# An antibody Fv against DnaJ from Bacillaceae

Target, the molecular chaperone DnaJ (possibly a single domain of it): MGICRDCFDGKIYDEHHQQYENLDREIIRLTEVSHFSYEEAFKRAIRLYPAVKNCPECNGTGKIGD

Starting Fv: VH: QVQLVQSGAEVKKPGESLKISCKGSGYSINDYLIGWVRQKPGKGLEWVGIIYAKVSYKRYSPSFQGLVTFSADKSSSTAYLQWSSLQASDTAIYYCARIDPSTPASHMDVWGQGTTVTVSS VL: QSVLTQPPSASGTPGQRVTISCSGGSSKFGDAYVNWYQQLPATAPKLLIYNDNNRASGVSDRFSGSKSGTSASLAISGLQSVDEADYFCAAADYSISPGLFGGGTKLTVL

This is the structural model for those sequences.
Amino acid sequence: MGICRDCFDGKIYDEHHQQYENLDREIIRLTEVSHFSYEEAFKRAIRLYPAVKNCPECNGTGKIGD
Amino acid sequence: QVQLVQSGAEVKKPGESLKISCKGSGYSINDYLIGWVRQKPGKGLEWVGIIYAKVSYKRYSPSFQGLVTFSADKSSSTAYLQWSSLQASDTAIYYCARIDPSTPASHMDVWGQGTTVTVSS
Amino acid sequence: QSVLTQPPSASGTPGQRVTISCSGGSSKFGDAYVNWYQQLPATAPKLLIYNDNNRASGVSDRFSGSKSGTSASLAISGLQSVDEADYFCAAADYSISPGLFGGGTKLTVL
């Protein structure tokens, strides 16, 4: 059982979501103003603006079988 | 060991479409962001935008919004930059470079060799 | 598209120390990390300095970066003919990710 490599903790960005631009703006702020890495910014931003969908490879679990 | 290998030079006419590629070897392109950078003849570097294929995140520089499209093929570890309708002003060298998503800021640690695109009538 | 301000050229003789400045057009520049790239003739850019003052892997300790207030500097000590290149700074622009490049500085070794 391994970590899914096609997503971040079972989630991928959903550019069609109504909160898409809010999520993007928060990622910009976190990376460029607060100096978070993209990985950390994504984790933090989706808590405020969950413009994400389940990863189709792992169906949202973040894990896959070997 | 880690390399980004870009597709060969292109000579095109205004109005034609084009898709150029950036293939990661020695690593999986899903593990890093890919930045695209333009350099017009005799000029400096300009951001085109970034793609984080792992999570389907894309962000275009305002100057390129609506003019180009980023995509990636995870199975071939390849990123793409695409125009639907080239203009003469698109004549430039286009670089891809990777950005480590685990470190702060957007510094590009490995660069492709560049793809020269010439658009002329 | 805005650019960061760099002198268009710089020069020095072998063994000299040369600095190249980079400044943003906004007070927010002081909060941004600055990266530096070297572009040797007819080659792709190469990362030299990231996050103001960290040398990239394999980069000589003759290269150093610093930032103070609204200005950043790349310093090259013990100047060598192989340092003749274009040098670009880059920094985040809070309204335009992924950031901006400076206009570039052509360094000539005399």

The site on DnaJ runs from a loop at R5–F8 through a strand at K11–Y13 to a helical surface bearing D24, I27, I28, T31, E32 and V33. It continues through the H35–S37 loop to Y38. In the starting complex, CDR-H2 spans the first loop, the strand and the helix near D24, CDR-H3 lies beside Y38, and VL covers the region from I28 to H35.

All structures and binding effects described here are computational predictions, with no experimental measurements behind them. Numbering is sequential along each chain, and antibody residues are marked VH or VL. Each candidate is built from, and compared with, the best design so far, called the template.

## The CDR1 loops, target H35 and Y38

With VL D31S+Y33V, predicted binding is essentially unchanged. VL 31 hydrogen-bonds to target H35 through its backbone, which serine can do as well as aspartate, and valine takes over the tyrosine's contact with the same histidine. A backbone bond also appears between VH A105 and target H35. The template stays as it is.

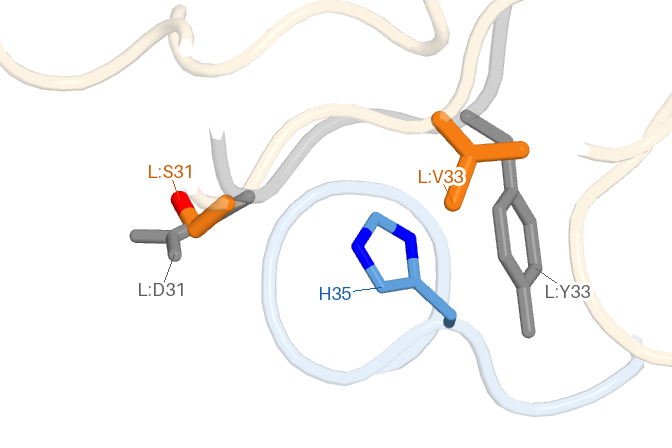
VL D31S+Y33V beside target H35, with old side chains in gray, new ones in orange and target residues in blue. Throughout, dashed lines are the polar contacts of just the one model drawn; the discussion ignores those that don't recur across predictions.

VL A32I ranks about level with the template and is not retained. The alanine only grazes target H35, and isoleucine extends this to equally faint contacts with target E32 and V33. The added bulk probably buries too little surface to matter.

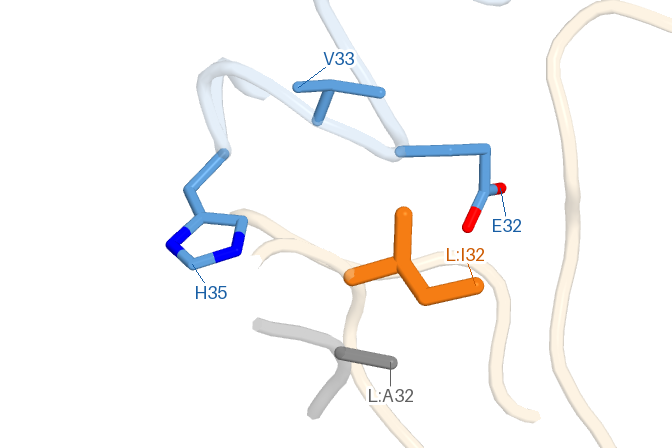
VL A32I near target E32, V33 and H35.

VH L33F leaves the modelled interface no better and no worse. Phenylalanine rests against target Y38, as leucine does. Around it, VH Y52 replaces VH I50 at that ring and VH K54 gains bonds to the target backbone, while VH Y57 loses target I27. These changes may cancel, and leucine stays.

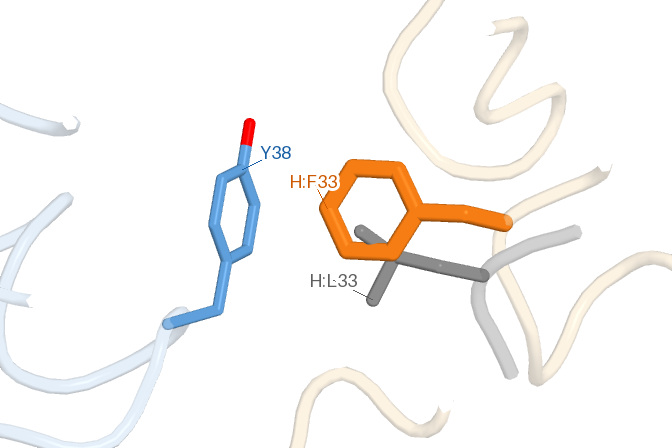
VH L33F against target Y38.

## CDR-H2 and the target's R5–F8 loop

VH K54R improves predicted binding. The lysine touches only target C7, whereas arginine lies along target R5–F8, hydrogen-bonds to the backbone of C4, R5 and C7, and pairs its own backbone with C7. A guanidinium group can donate to several carbonyls at once, which plausibly suits the loop in this setting. The candidate becomes the template.

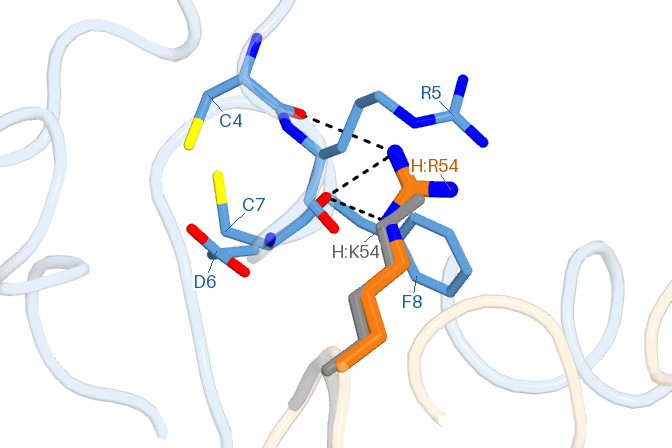
VH K54R along target C4, R5, D6, C7 and F8.

VH R54Y + VL Y94L ranks worse and is set aside. The tyrosine still covers target R5–F8 and bonds to the backbone of C7, but the bonds to C4 and R5 disappear. VL L94 keeps target V33 and adds I28 and R29, while VH Y52 shifts from target F8 to F42. Lost hydrogen bonding may be the cost, though the two substitutions cannot be judged separately.

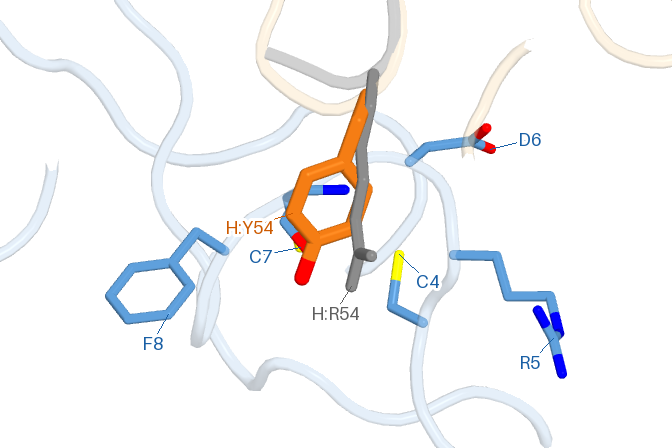
VH R54Y beside the target loop from C4 to F8.

For VH Y52K+P101V, the modelled interface deteriorates sharply. In the template, VH Y52 leans on target F8, and VH P101 makes backbone bonds with target Y38 and E39. The candidate yields no reliable bound arrangement, so its contacts cannot be read. Placing a charge beside a phenyl ring or removing proline's restraint on CDR-H3 could each do harm. Neither substitution is kept.

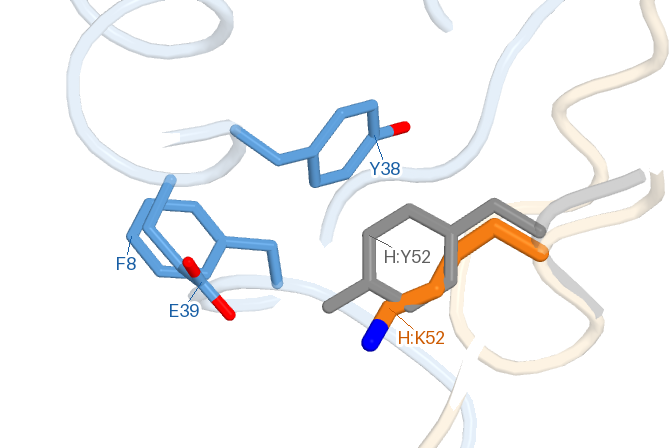
VH Y52K, with target F8, Y38 and E39.

VH Y52M+R54K is predicted to stabilize the complex. Methionine, flexible and nonpolar, reaches both target F8 and Y38, where tyrosine meets only F8. The restored lysine gives up arginine's backbone bonds but stays against target R5, D6 and F8. Elsewhere, VH V55 gains target I12 and VH R59 forms a salt bridge with target D24.

Since the return to lysine undoes an earlier gain, methionine is the likelier source of the benefit, although the two positions may act together. Both substitutions enter the template.

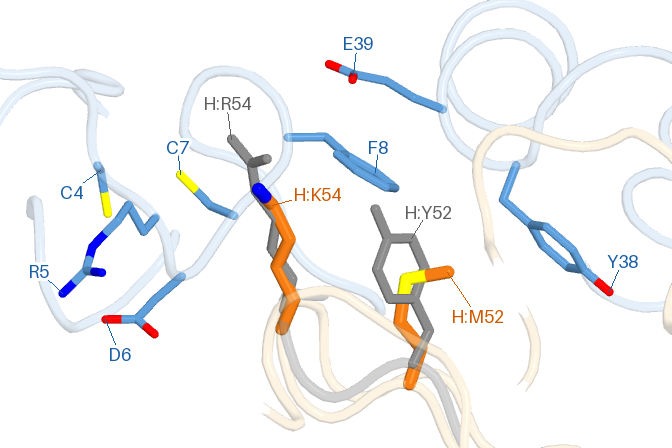
VH Y52M+R54K, with target C4–F8, Y38 and E39.

## CDR-L3 and CDR-H3 around the target helix

Predicted binding is reduced by VL I96L. Neither isomer makes lasting contact with DnaJ, so local contacts do not explain the result. The visible changes lie in CDR-H2, where VH M52 and K54 leave target F8, and VH M52 and V55 meet target F42. An indirect effect on how the Fv sits is possible. Isoleucine remains.

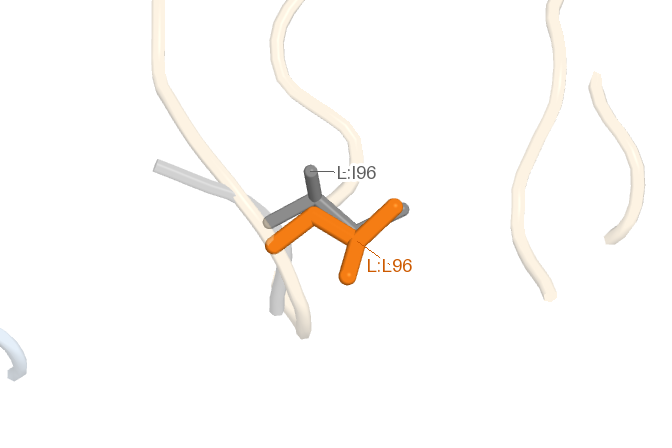
VL I96L, with no target residue close enough to be drawn.

The modelled interface deteriorates with VH K54R+S106T. Arginine regains bonds to the backbone of target C7, though not to C4 or R5. Threonine preserves serine's hydrogen bond to target E32, adds another from its backbone, and also bonds to target Y38. These richer contacts do not account for the decline, which cannot be assigned to either substitution alone. The template is unaltered.

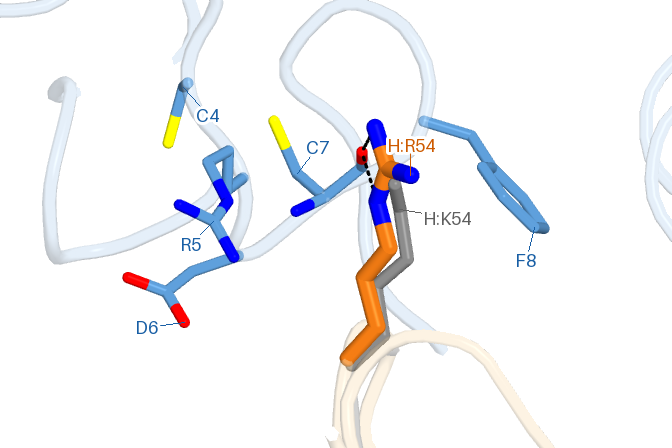
VH K54R beside target C4, R5, D6, C7 and F8.

VH A105G ranks better and becomes the template. Alanine only brushes target T31 and E32, whereas the glycine backbone hydrogen-bonds to the backbone of T31 and also to Y38. Nearby, VH P104 gains target F36, VL D31 meets target V33, and VL Y33 forms a backbone bond with target E32. Removing the methyl group probably lets CDR-H3 approach more closely, or adopt a conformation that is difficult for other residues.

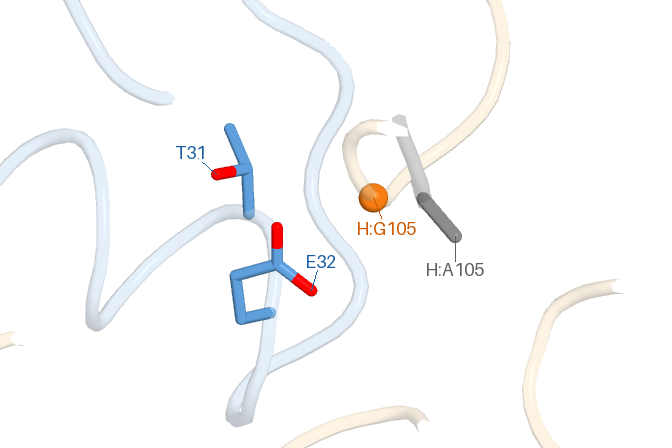
VH A105G next to target T31 and E32.

VH G105S is predicted to destabilize the complex substantially. Serine keeps the backbone bond to target T31 but loses the one to Y38, and the side chain of VL Y33 no longer rests against target E32. Since glycine outranks both alanine and serine, even a small side chain seems unwelcome here. Glycine stays.

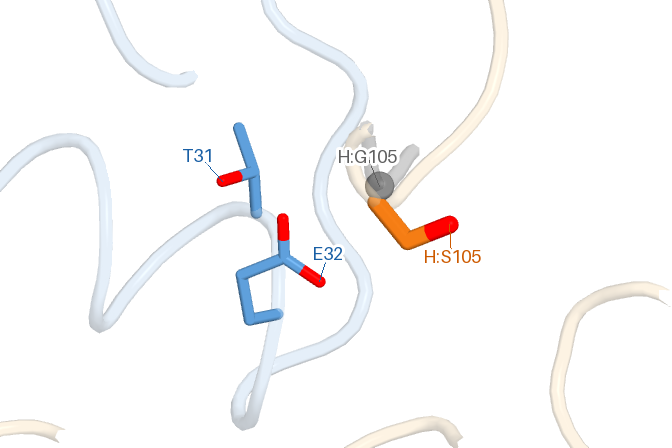
VH G105S next to target T31 and E32.

## The loop and helix faces of the site

VH K54R, now made alone on the template carrying VH M52 and G105, ranks far worse. Arginine adds bonds to the backbone of target R5 and C7 while keeping lysine's contacts. CDR-H3, however, loses the VH P101 side-chain contact with target Y38, the VH P104 contact with F36 and the VH G105 bond to T31.

The substitution that helped the starting Fv is therefore rejected here. One reading is that arginine's hold on the loop draws the Fv away from the position this CDR-H3 needs.

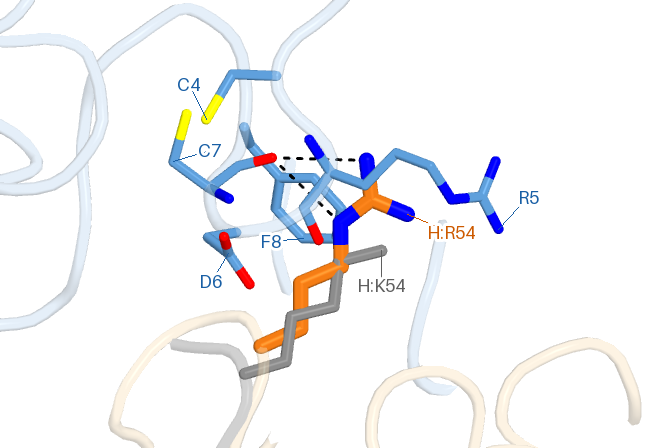
VH K54R against the target segment C4–F8.

Predicted binding falls steeply with VL D31W. Aspartate lies against target V33, but tryptophan leaves it and makes only a backbone bond to target H35. Across the interface, VH M52 and K54 lose target F8, and the framework salt bridge from VH K74 to target D6 breaks. Serine was tolerated here in an earlier pair, so bulk is a likelier problem than loss of charge. Aspartate is retained.

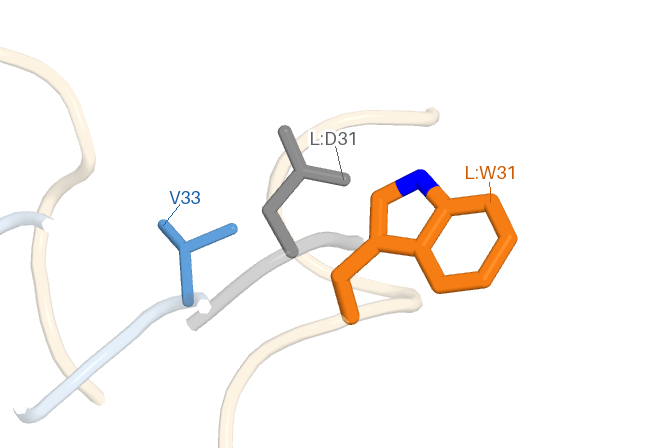
VL D31W near target V33.

VL A92S also ranks far below the template and is discarded. Both residues sit against target E32, and the new hydroxyl gains no hydrogen bond to it. An unsatisfied polar group may be costly in this spot. The wider change resembles that seen with VL I96L and D31W, with VH M52 trading target F8 for F42.

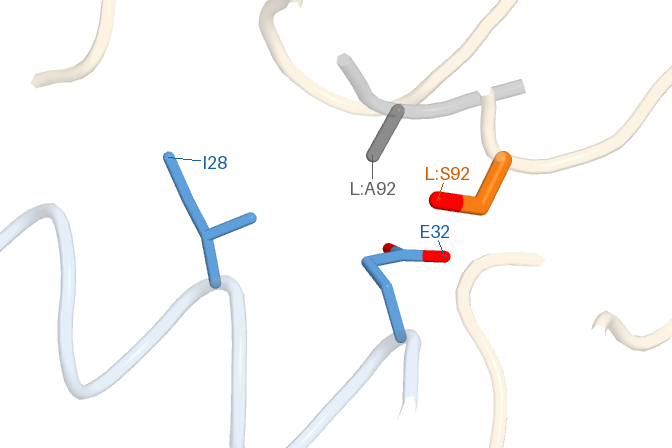
VL A92S beside target I28 and E32.

With VH Y57S + VL Y33V, the modelled interface deteriorates markedly. VH S57 still touches target Y13 but loses the tyrosine's contact and hydrogen bond with D24. VL V33 remains against target E32 and H35 but cannot supply the hydrogen bond to H35. The VH K58 salt bridge to target E15 and the VH G105 bond to T31 also vanish.

VL Y33V was part of a neutral pair earlier, which casts suspicion on VH Y57S. However, VL Y33 does more in the present template, so both may contribute. Both tyrosines stay.

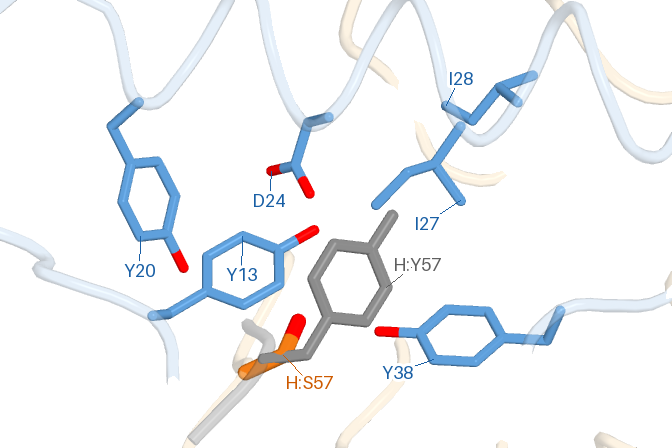
VH Y57S, with target Y13, Y20, D24, I27, I28 and Y38.

## The assembled interface

The best design differs from the starting Fv by VH Y52M+A105G. It ranks far better than the start, and its interface is predicted with confidence.

Final Fv: VH: QVQLVQSGAEVKKPGESLKISCKGSGYSINDYLIGWVRQKPGKGLEWVGIIMAKVSYKRYSPSFQGLVTFSADKSSSTAYLQWSSLQASDTAIYYCARIDPSTPGSHMDVWGQGTTVTVSS VL: QSVLTQPPSASGTPGQRVTISCSGGSSKFGDAYVNWYQQLPATAPKLLIYNDNNRASGVSDRFSGSKSGTSASLAISGLQSVDEADYFCAAADYSISPGLFGGGTKLTVL

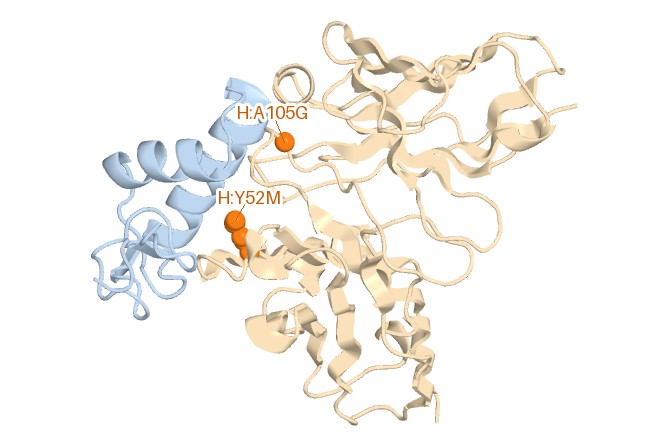
The whole final complex, with the target in pale blue, the Fv in pale orange and side chains that differ from the start as orange spheres.

The predictions favor an Fv that holds the target's R5–F8 loop and its T31–Y38 region at the same time. At the loop, they favor a flexible nonpolar methionine at VH 52 against target F8, together with lysine at VH 54. VH V55 pairs with the strand at target Y13, and VH Y57 offers a ring and hydroxyl to target Y13 and D24. VH K58, R59 and K74 complement target E15, D24 and D6, although these salt bridges are not tested individually.

On the other face, the models prefer glycine at VH 105, with its backbone bonded to target T31 and Y38 and with VH P101 and P104 seated nearby. They favor a compact residue at VL 31, alanine at VL 92 and isoleucine at VL 96, and they keep VL Y33 against target E32 and H35.

The predictions argue against a side chain at VH 105, tryptophan at VL 31, a hydroxyl at VL 92, the pairs VH Y52K+P101V and VH Y57S + VL Y33V, and arginine at VH 54 once VH M52 and G105 are present. Extra contacts at one position appear to help only when the rest of the interface stays in place.